# Designing a nanobody against peptide deformylase

The target, peptide deformylase from the Parcubacteria group: MAKIYPIIKSKNPLLRKVSSEIEPAKFGSNLLKKLFLDMTATMYKKDGIGLAAPQISKNIRMVVINTAEGPICMINPVITKRSTTQELGEEGCLSVPGVFGQVNRYKSVDCQFIDENGQKNLIKANKMMARVIQHEIDHLDGILFIDKLEPGSKSSDRKTERPAVKK

The starting nanobody, numbered sequentially along the chain: DVQLVESGGGVVQPGGSLRLSCVASGYTYDIYAMGWYRQAPGKEREKVAHIYFNGFTGYADSAKGRFTISRDESKNTVYLQMNSLRPEDTAAYYCRAVAGLFSRRYWGQGTLVTVSS

Backbone model:
């Protein structure tokens, strides 16, 4: 059974620590494969597109992201290339519930990482995936999206928008 | 803005089946996830099932093995096939959409499911 972790919130100082790199000796280990499964299950349960290990109180450089081909694990991810252009887009976070705002991000990034099998990978990401990768790596550096808000763009959850429709 | 219209609720005997539908409109195709929640009288709203943009699904323990979420090819309509219904499944069922990556949640008006002899 996959473990569902509680999500720690923005006032918890653990979210502000820089996460530790995972040692190469642990790459491909059953412990990291289990953590990938548990983080993925937690991400799905909490309706997230991504989850960083600090958000579940684990100070290690590991994230999971739900991609078009399914969930992936990124261990020790590093952005190695960034586009010259950026774009504003709305962000929110499981660790800052009910808060949203516009954040400027690179339109595309190249990201190197180790997968759950211990294999080195490179993803060239654009659009939504580029934004998610940058957001999740910030978590590993103790950075929350609220630190990067475009001035005046902060907003809260909207009420449910349900127009009356006769069946 | 996103609009969600549920249908397919009704009255059914224990052991019966119903198929709920939810049609989303008023958006392009930046819906990240769609799903079903339910709320019985006096209870808090709880997740039943969801489907992500990539086709992956998830279920609450109470729904596993009995309920199936699916989506049409256009990705603007989701279904909840509910089999082996029990009186405790009696609730208002709400469609929910998550638009954008980290983003806002939209709810339908709900469709009532009653399971009674």
């Amino acid at each position: 059974m996959a473990k569902i972790y509680p999500i720690i919130k923005s006032k918890n100082p653990l979210l502000r620590k820089v996460s530790s790199e995972i040692e190469p000796a642990k790459f491909g280990s059953n412990l990291l494969k289990k953590l990938f499964l548990d983080m993925t299950a937690t991400m799905y349960k909490k309706d997230g597109i991504g989850l960083a290990a600090p958000q579940i109180s684990k100070n290690i450089r590991m994230v999971v992201i739900n991609t078009a081909e399914g969930p992936i694990c990124m261990i020790n991810p590093v952005i190695t290339k960034r586009s010259t252009t950026q774009e504003l887009g709305e962000e929110g976070c499981l660790s800052v519930p009910g808060v949203f705002g516009q954040v400027n991000r690179y339109k595309s990034v190249d990201c190197q990482f180790i997968d759950e099998n211990g294999q080195k990978n490179l993803i060239k990401a654009n659009k939504m995936m580029a934004r998610v990768i940058q957001h999740e790596i910030d978590h590993l550096d103790g950075i929350l999206f609220i630190d990067k808000l475009e001035p005046g763009s902060k907003s809260s959850d909207r009420k449910t928008e349900r127009p009356a429709v006769k069946k | 803005d996103v609009q969600l219209v549920e249908s397919g609720g009704g009255v059914v005997q224990p052991g019966g089946s119903l198929r709920l539908s939810c049609v989303a409109s008023g958006y392009t195709y930046d819906i990240y996830a769609m799903g079903w929640y339910r709320q019985a009288p006096g209870k808090e709203r709880e997740k039943v099932a969801h489907i992500y943009f990539n086709g992956f699904t998830g279920y609450a323990d109470s729904a596993k093995g009995r309920f199936t979420i699916s989506r049409d090819e256009s990705k603007n309509t989701v279904y909840l096939q509910m089999n082996s219904l029990r009186p405790e499944d009696t609730a208002a069922y709400y469609c929910r959409a998550v638009a954008g990556l980290f983003s806002r949640r939209y709810w339908g008006q709900g469709t009532l499911v009653t399971v009674s002899s």

All structures and binding changes here are computer predictions, not laboratory measurements.

## F102Y

What happens when F102Y adds a hydroxyl to a ring in the binder's CDR3?

Binding is expected to stay about the same. F102 packs against the target's I49, E91, G92, R131, V132 and H135, whereas tyrosine rests on C93 instead. The original ring contacts therefore seem dispensable. The starting design remains the incumbent.

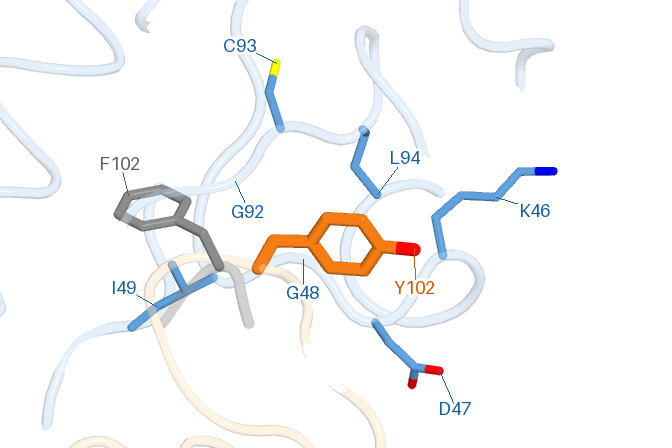
F102Y near the target's I49, G92 and C93, with the old side chain gray, the new one orange and target residues blue. Throughout, dashed lines are the polar contacts of just the one model drawn; some don't hold up in repeat predictions, and the text doesn't count them.

## S103E

How does a negative charge fare in CDR3, with S103E?

It is expected to hurt, and is dropped. S103 only grazes the target's F100, and with glutamate the binder has no reliable pose. Crowding or repulsion from the target's nearby E90 could be responsible.

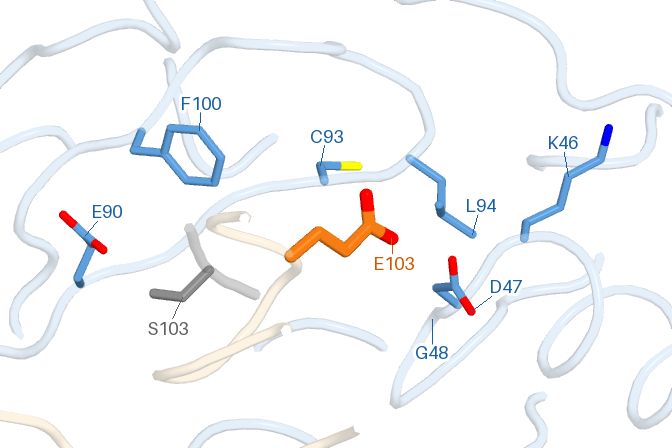
S103E near the target's E90, C93 and F100.

## F102P

What does F102P do in the same loop?

This substitution should hurt, so the incumbent stays. The ring that lay against the target's G92 and H135 is gone, and the candidate cannot be placed with confidence. Proline restricts the backbone and lacks an amide hydrogen, either of which may matter more than the missing ring.

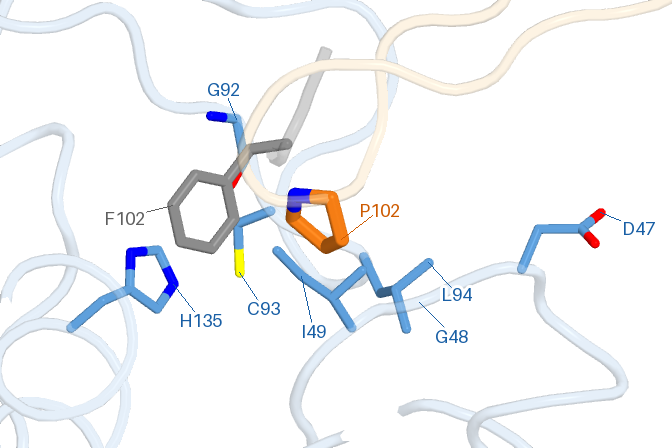
F102P near the target's I49, G92 and H135.

## Y52L/F53L

What follows when Y52L/F53L replaces neighboring CDR2 rings with leucines?

The pair is expected to hurt and is discarded. Y52 packs on the target's Y44 and hydrogen-bonds to its backbone, while F53 lies against the target's T67 and A68. Leucine is hydrophobic but offers neither a flat face nor a hydroxyl. The new pose is uncertain, and this candidate cannot separate the two substitutions.

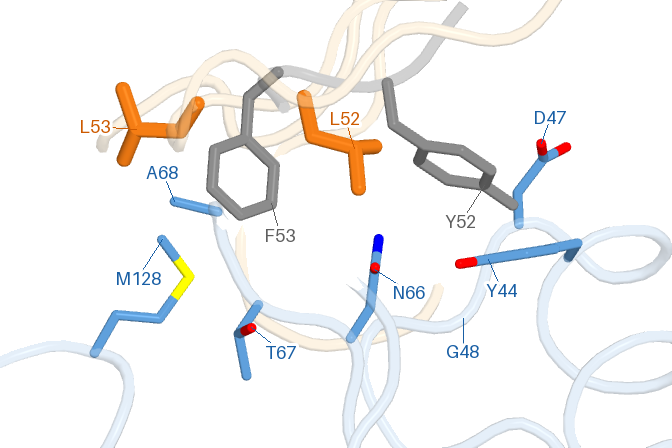
Y52L/F53L near the target's Y44, T67 and A68.

## F102G/S103G

How does CDR3 respond to losing adjacent side chains through F102G/S103G?

The change is expected to help, and the candidate becomes the incumbent. G102 trades the ring's packing for a backbone-to-backbone hydrogen bond with the target's G92, while G103, like the serine, only brushes the target's F100. The binder's L101 leaves the target's I49 and M128, settles against E91 and H135, and forms its own backbone bond with G92.

Glycine's flexibility may let the loop lie closer to the target's main chain, though neither substitution can be credited alone.

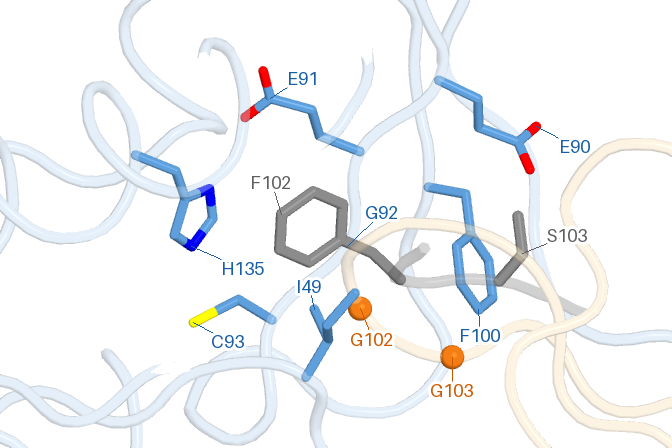
F102G/S103G near the target's E91, G92, F100 and H135.

## L101R/R104K

What is the effect of L101R/R104K, on either side of the new glycines?

It is expected to hurt badly and is not kept. L101 packs against the target's E91, R131, V132 and H135. R104 forms a salt bridge with the target's E90, lies on F100, and hydrogen-bonds to S155 and the S156 backbone.

No dependable pose emerges for the candidate. Arginine at 101 might be repelled by the target's R131, and lysine lacks arginine's flat, multiply bonding tip, but their shares of the loss are unknown.

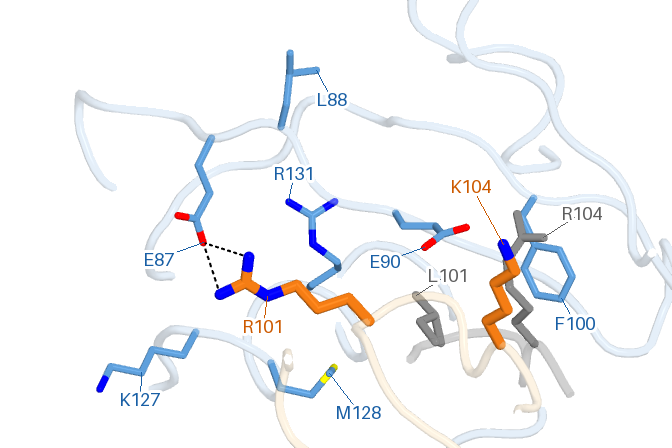
L101R/R104K near the target's E90, F100, M128 and R131.

## R105Y

What comes of exchanging a CDR3 charge for a ring with R105Y?

Little change is expected, and the incumbent stands. A salt bridge from R105 to the target's D47 becomes a hydrogen bond from tyrosine to the same residue, suggesting that the charge is optional here.

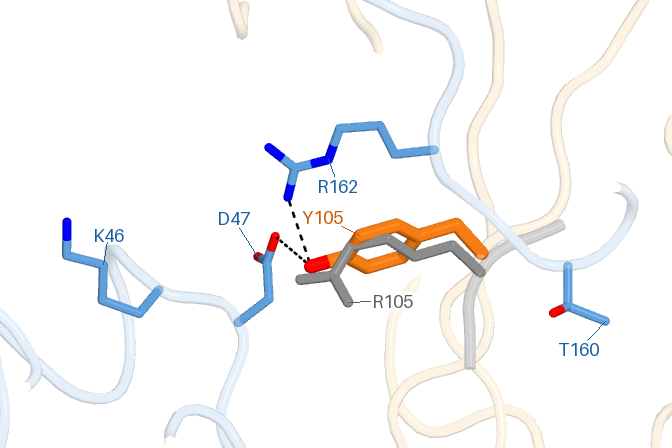
R105Y near the target's K46, D47 and R162.

## Y52M

How does Y52M, a flexible side chain in CDR2, compare with the ring?

Methionine is expected to hurt, so tyrosine stays. It still packs on the target's Y44 but loses the hydrogen bond to that residue's backbone. The binder's Y32, in CDR1, also loses its bond to the backbone of the target's G48. Hydrophobic contact alone appears insufficient at 52.

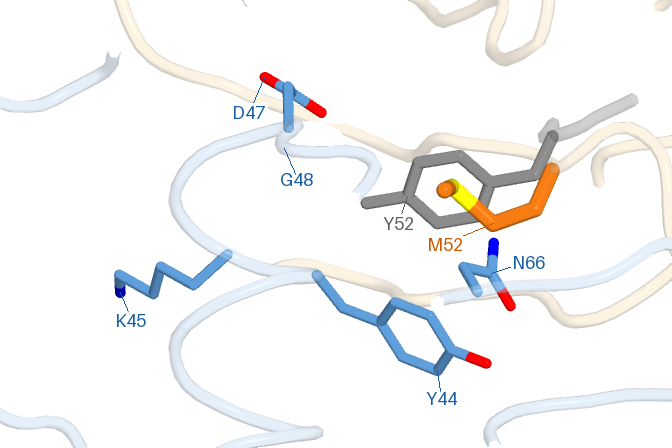
Y52M near the target's Y44, D47 and G48.

## R96A

What happens when R96A trims a side chain at the base of CDR3?

Predicted binding hardly moves, and the incumbent is retained. Alanine gives up the salt bridge to the target's D47 and makes no lasting contact, while the binder's L101 loses its backbone bond with the target's G92. The contacts do not explain why these losses cost so little.

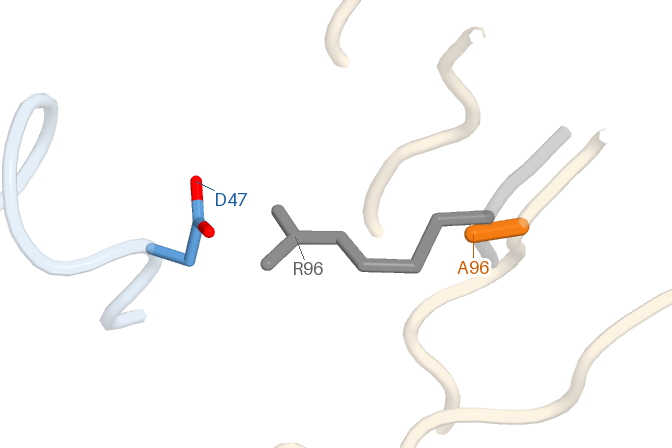
R96A beside the target's D47.

## N54D

How does N54D, turning a CDR2 amide into an acid, affect the design?

It is expected to help and joins the incumbent. N54 hydrogen-bonds to the target's N66 and T67 backbone and packs on A68. Aspartate keeps the N66 and A68 contacts, exchanges the T67 bond for one to Y44, and adds packing on G70. A carboxylate is a strong hydrogen-bond acceptor, which may suit these partners.

Elsewhere, the binder's V98 gains packing on the target's D47, while its Y32 loses the bond to the target's G48 and its F56 leaves the target's P71.

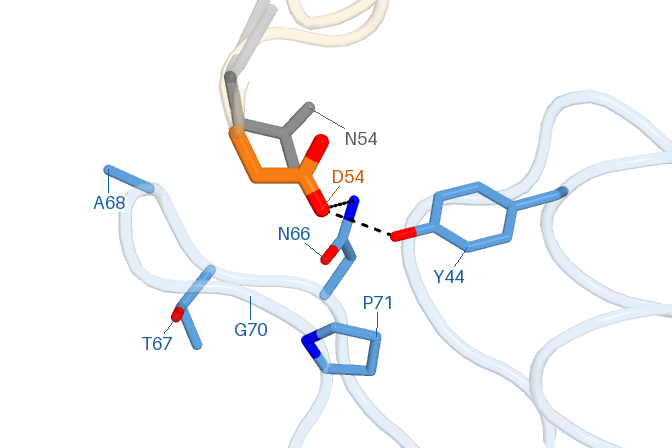
N54D near the target's Y44, N66, A68 and G70.

## F53W

What does a larger CDR2 ring do in F53W?

Tryptophan is expected to hurt severely and is set aside. In the incumbent, F53 nestles against the target's I49, N66 and T67, but the candidate has no trustworthy pose. The space may be too tight for the fused rings.

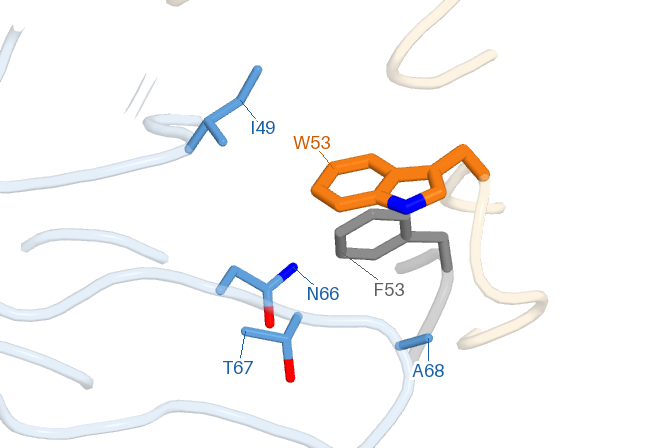
F53W near the target's I49, N66 and T67.

## Y52N

How does a small polar residue serve in CDR2, with Y52N?

It should hurt considerably, leaving the incumbent in place. Y52 now hydrogen-bonds to the target's D47 as well as packing on Y44 and bonding to its backbone. With asparagine, the binder's placement is uncertain. An amide can form hydrogen bonds, but probably lacks the reach and packing surface of tyrosine.

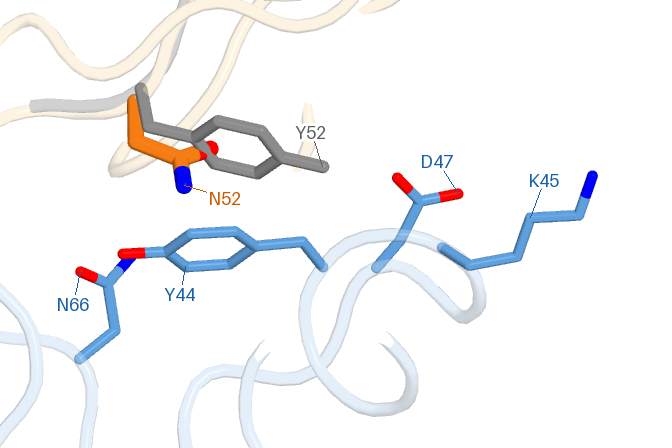
Y52N near the target's Y44, K45 and D47.

## R104Q

What is the result of R104Q, a neutral replacement in CDR3?

It is expected to hurt a great deal, and arginine stays. R104 pairs with the target's E90, lies against F100 and, in this incumbent, hydrogen-bonds to T160. Glutamine is shorter and cannot form the salt bridge, which plausibly explains why no convincing pose is found.

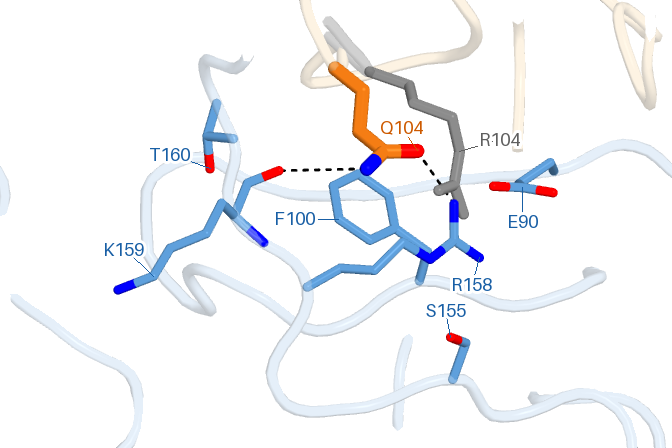
R104Q near the target's E90, F100 and T160.

## Y52L

How does Y52L perform without an accompanying CDR2 substitution?

On its own it is expected to hurt greatly, and is rejected. Leucine cannot reproduce tyrosine's hydrogen bonds to the target's D47 and Y44 backbone, and the pose becomes unreliable. Together, methionine, asparagine and leucine suggest that this position needs both a ring and a polar tip.

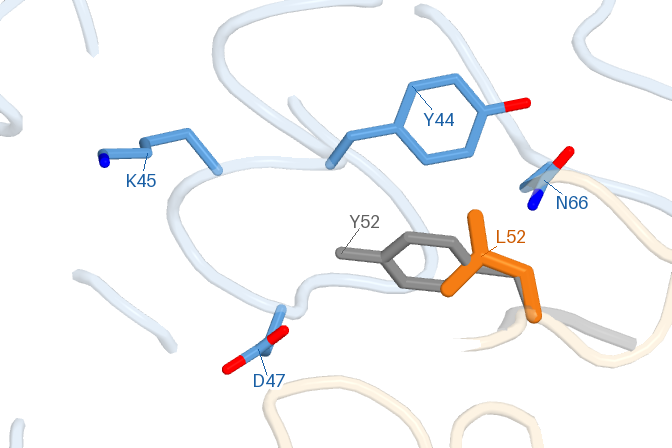
Y52L near the target's Y44 and D47, with the candidate laid onto the earlier design's pose.

## R105L

What does a hydrophobic side chain bring to CDR3 in R105L?

It is expected neither to help nor to hurt, so the incumbent is unchanged. R105 now only skims the target's K46, D47, T160 and E161, and leucine has similarly faint contact with T160 and K167. As with tyrosine, the position appears tolerant.

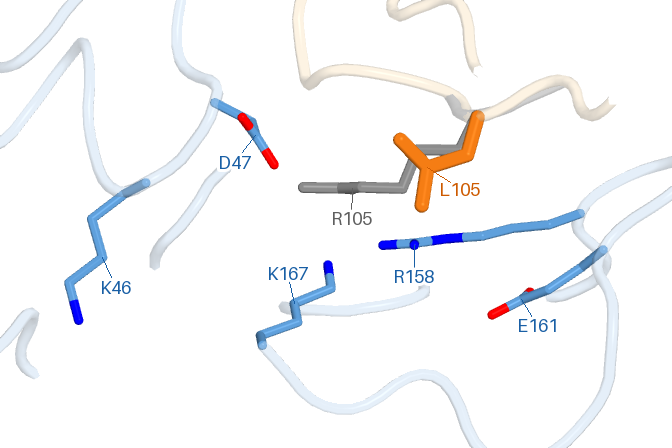
R105L near the target's D47, E161 and K167.

## F53W/R96E

What happens when F53W/R96E combines a larger CDR2 ring with a charge reversal in CDR3?

The combination is expected to hurt badly and goes no further. F53 packs on the target's I49, N66 and T67, and R96 pairs with its D47, but the candidate cannot be positioned reliably. Glutamate might repel D47. However, F53W alone already brings a large predicted loss, so the effect of R96E is unresolved.

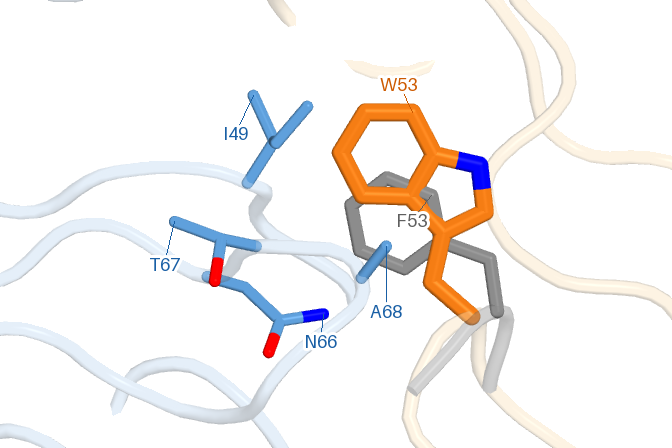
F53W near the target's I49, N66 and T67.

## G58L

How does the design respond when G58L adds a side chain in CDR2?

Leucine is expected to help, making this candidate the incumbent. Glycine has no stable target contact, whereas L58 packs on the target's Y44, already a partner of the binder's Y52 and D54. Covering more of that ring with hydrophobic surface probably accounts for the gain.

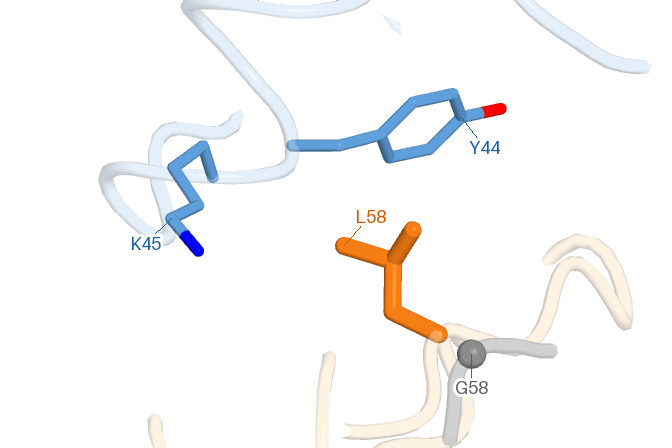
G58L beside the target's Y44 and K45.

## F53I/D54L

What do branched hydrophobic residues do in CDR2, with F53I/D54L?

They are expected to hurt heavily and are not adopted. I53 makes no consistent contact, losing phenylalanine's packing on the target's I49, N66 and T67. L54 forfeits aspartate's hydrogen bonds to the target's Y44 and N66 and only grazes E69 and G70. Lost shape fit and lost polar bonds could both contribute.

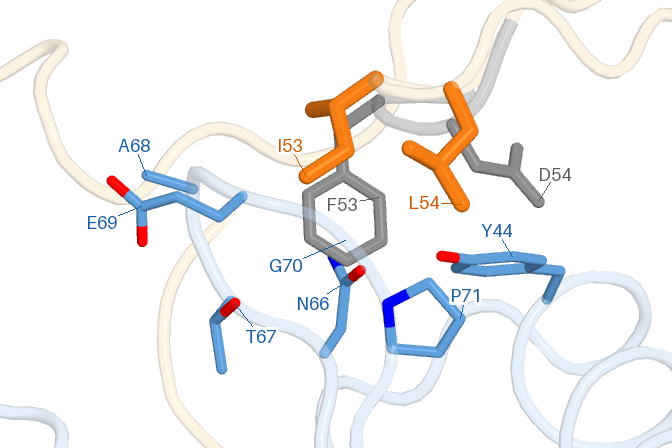
F53I/D54L near the target's Y44, N66, T67 and G70, with the old binder laid onto the new pose.

## N54D/G58L/F102G/S103G

The best design overall carries N54D/G58L/F102G/S103G. It is expected to bind far better than the starting nanobody, although its modelled interface is only moderately certain.

Its sequence: DVQLVESGGGVVQPGGSLRLSCVASGYTYDIYAMGWYRQAPGKEREKVAHIYFDGFTLYADSAKGRFTISRDESKNTVYLQMNSLRPEDTAAYYCRAVAGLGGRRYWGQGTLVTVSS

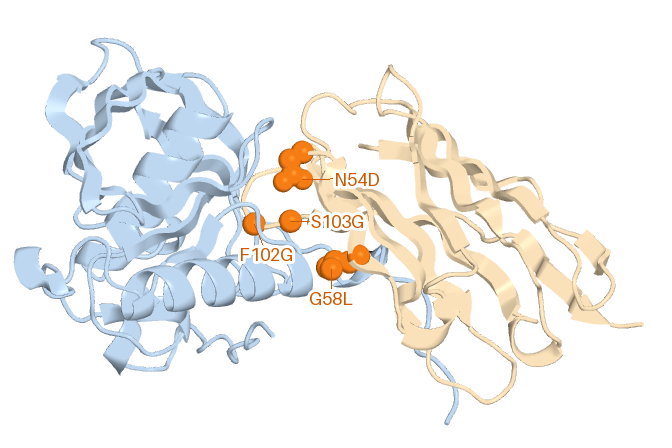
The final complex, with the target pale blue, the binder pale orange and side chains that differ from the start as orange spheres.

## What the target wants from a binder

The predictions favor a CDR2 gathered around the target's Y44. That means tyrosine at binder position 52 for packing and hydrogen bonding, aspartate at 54 to bond with the target's Y44 and N66, and a hydrophobic side chain such as leucine at 58. Phenylalanine at 53 suits the target's I49, N66 and T67.

In CDR3, they favor the glycine pair at 102 and 103, with L101 against the target's E91, R131, V132 and H135 and bonded to its G92 backbone. R104 is best kept, paired with the target's E90 and lying on F100. Binder positions 96 and 105 look less demanding, since alanine at 96 and tyrosine or leucine at 105 make little predicted difference.

The predictions argue against methionine, asparagine or leucine at 52, tryptophan at 53, proline at 102, glutamate at 103 and glutamine at 104. They also disfavor F53I/D54L and L101R/R104K, judged only as pairs.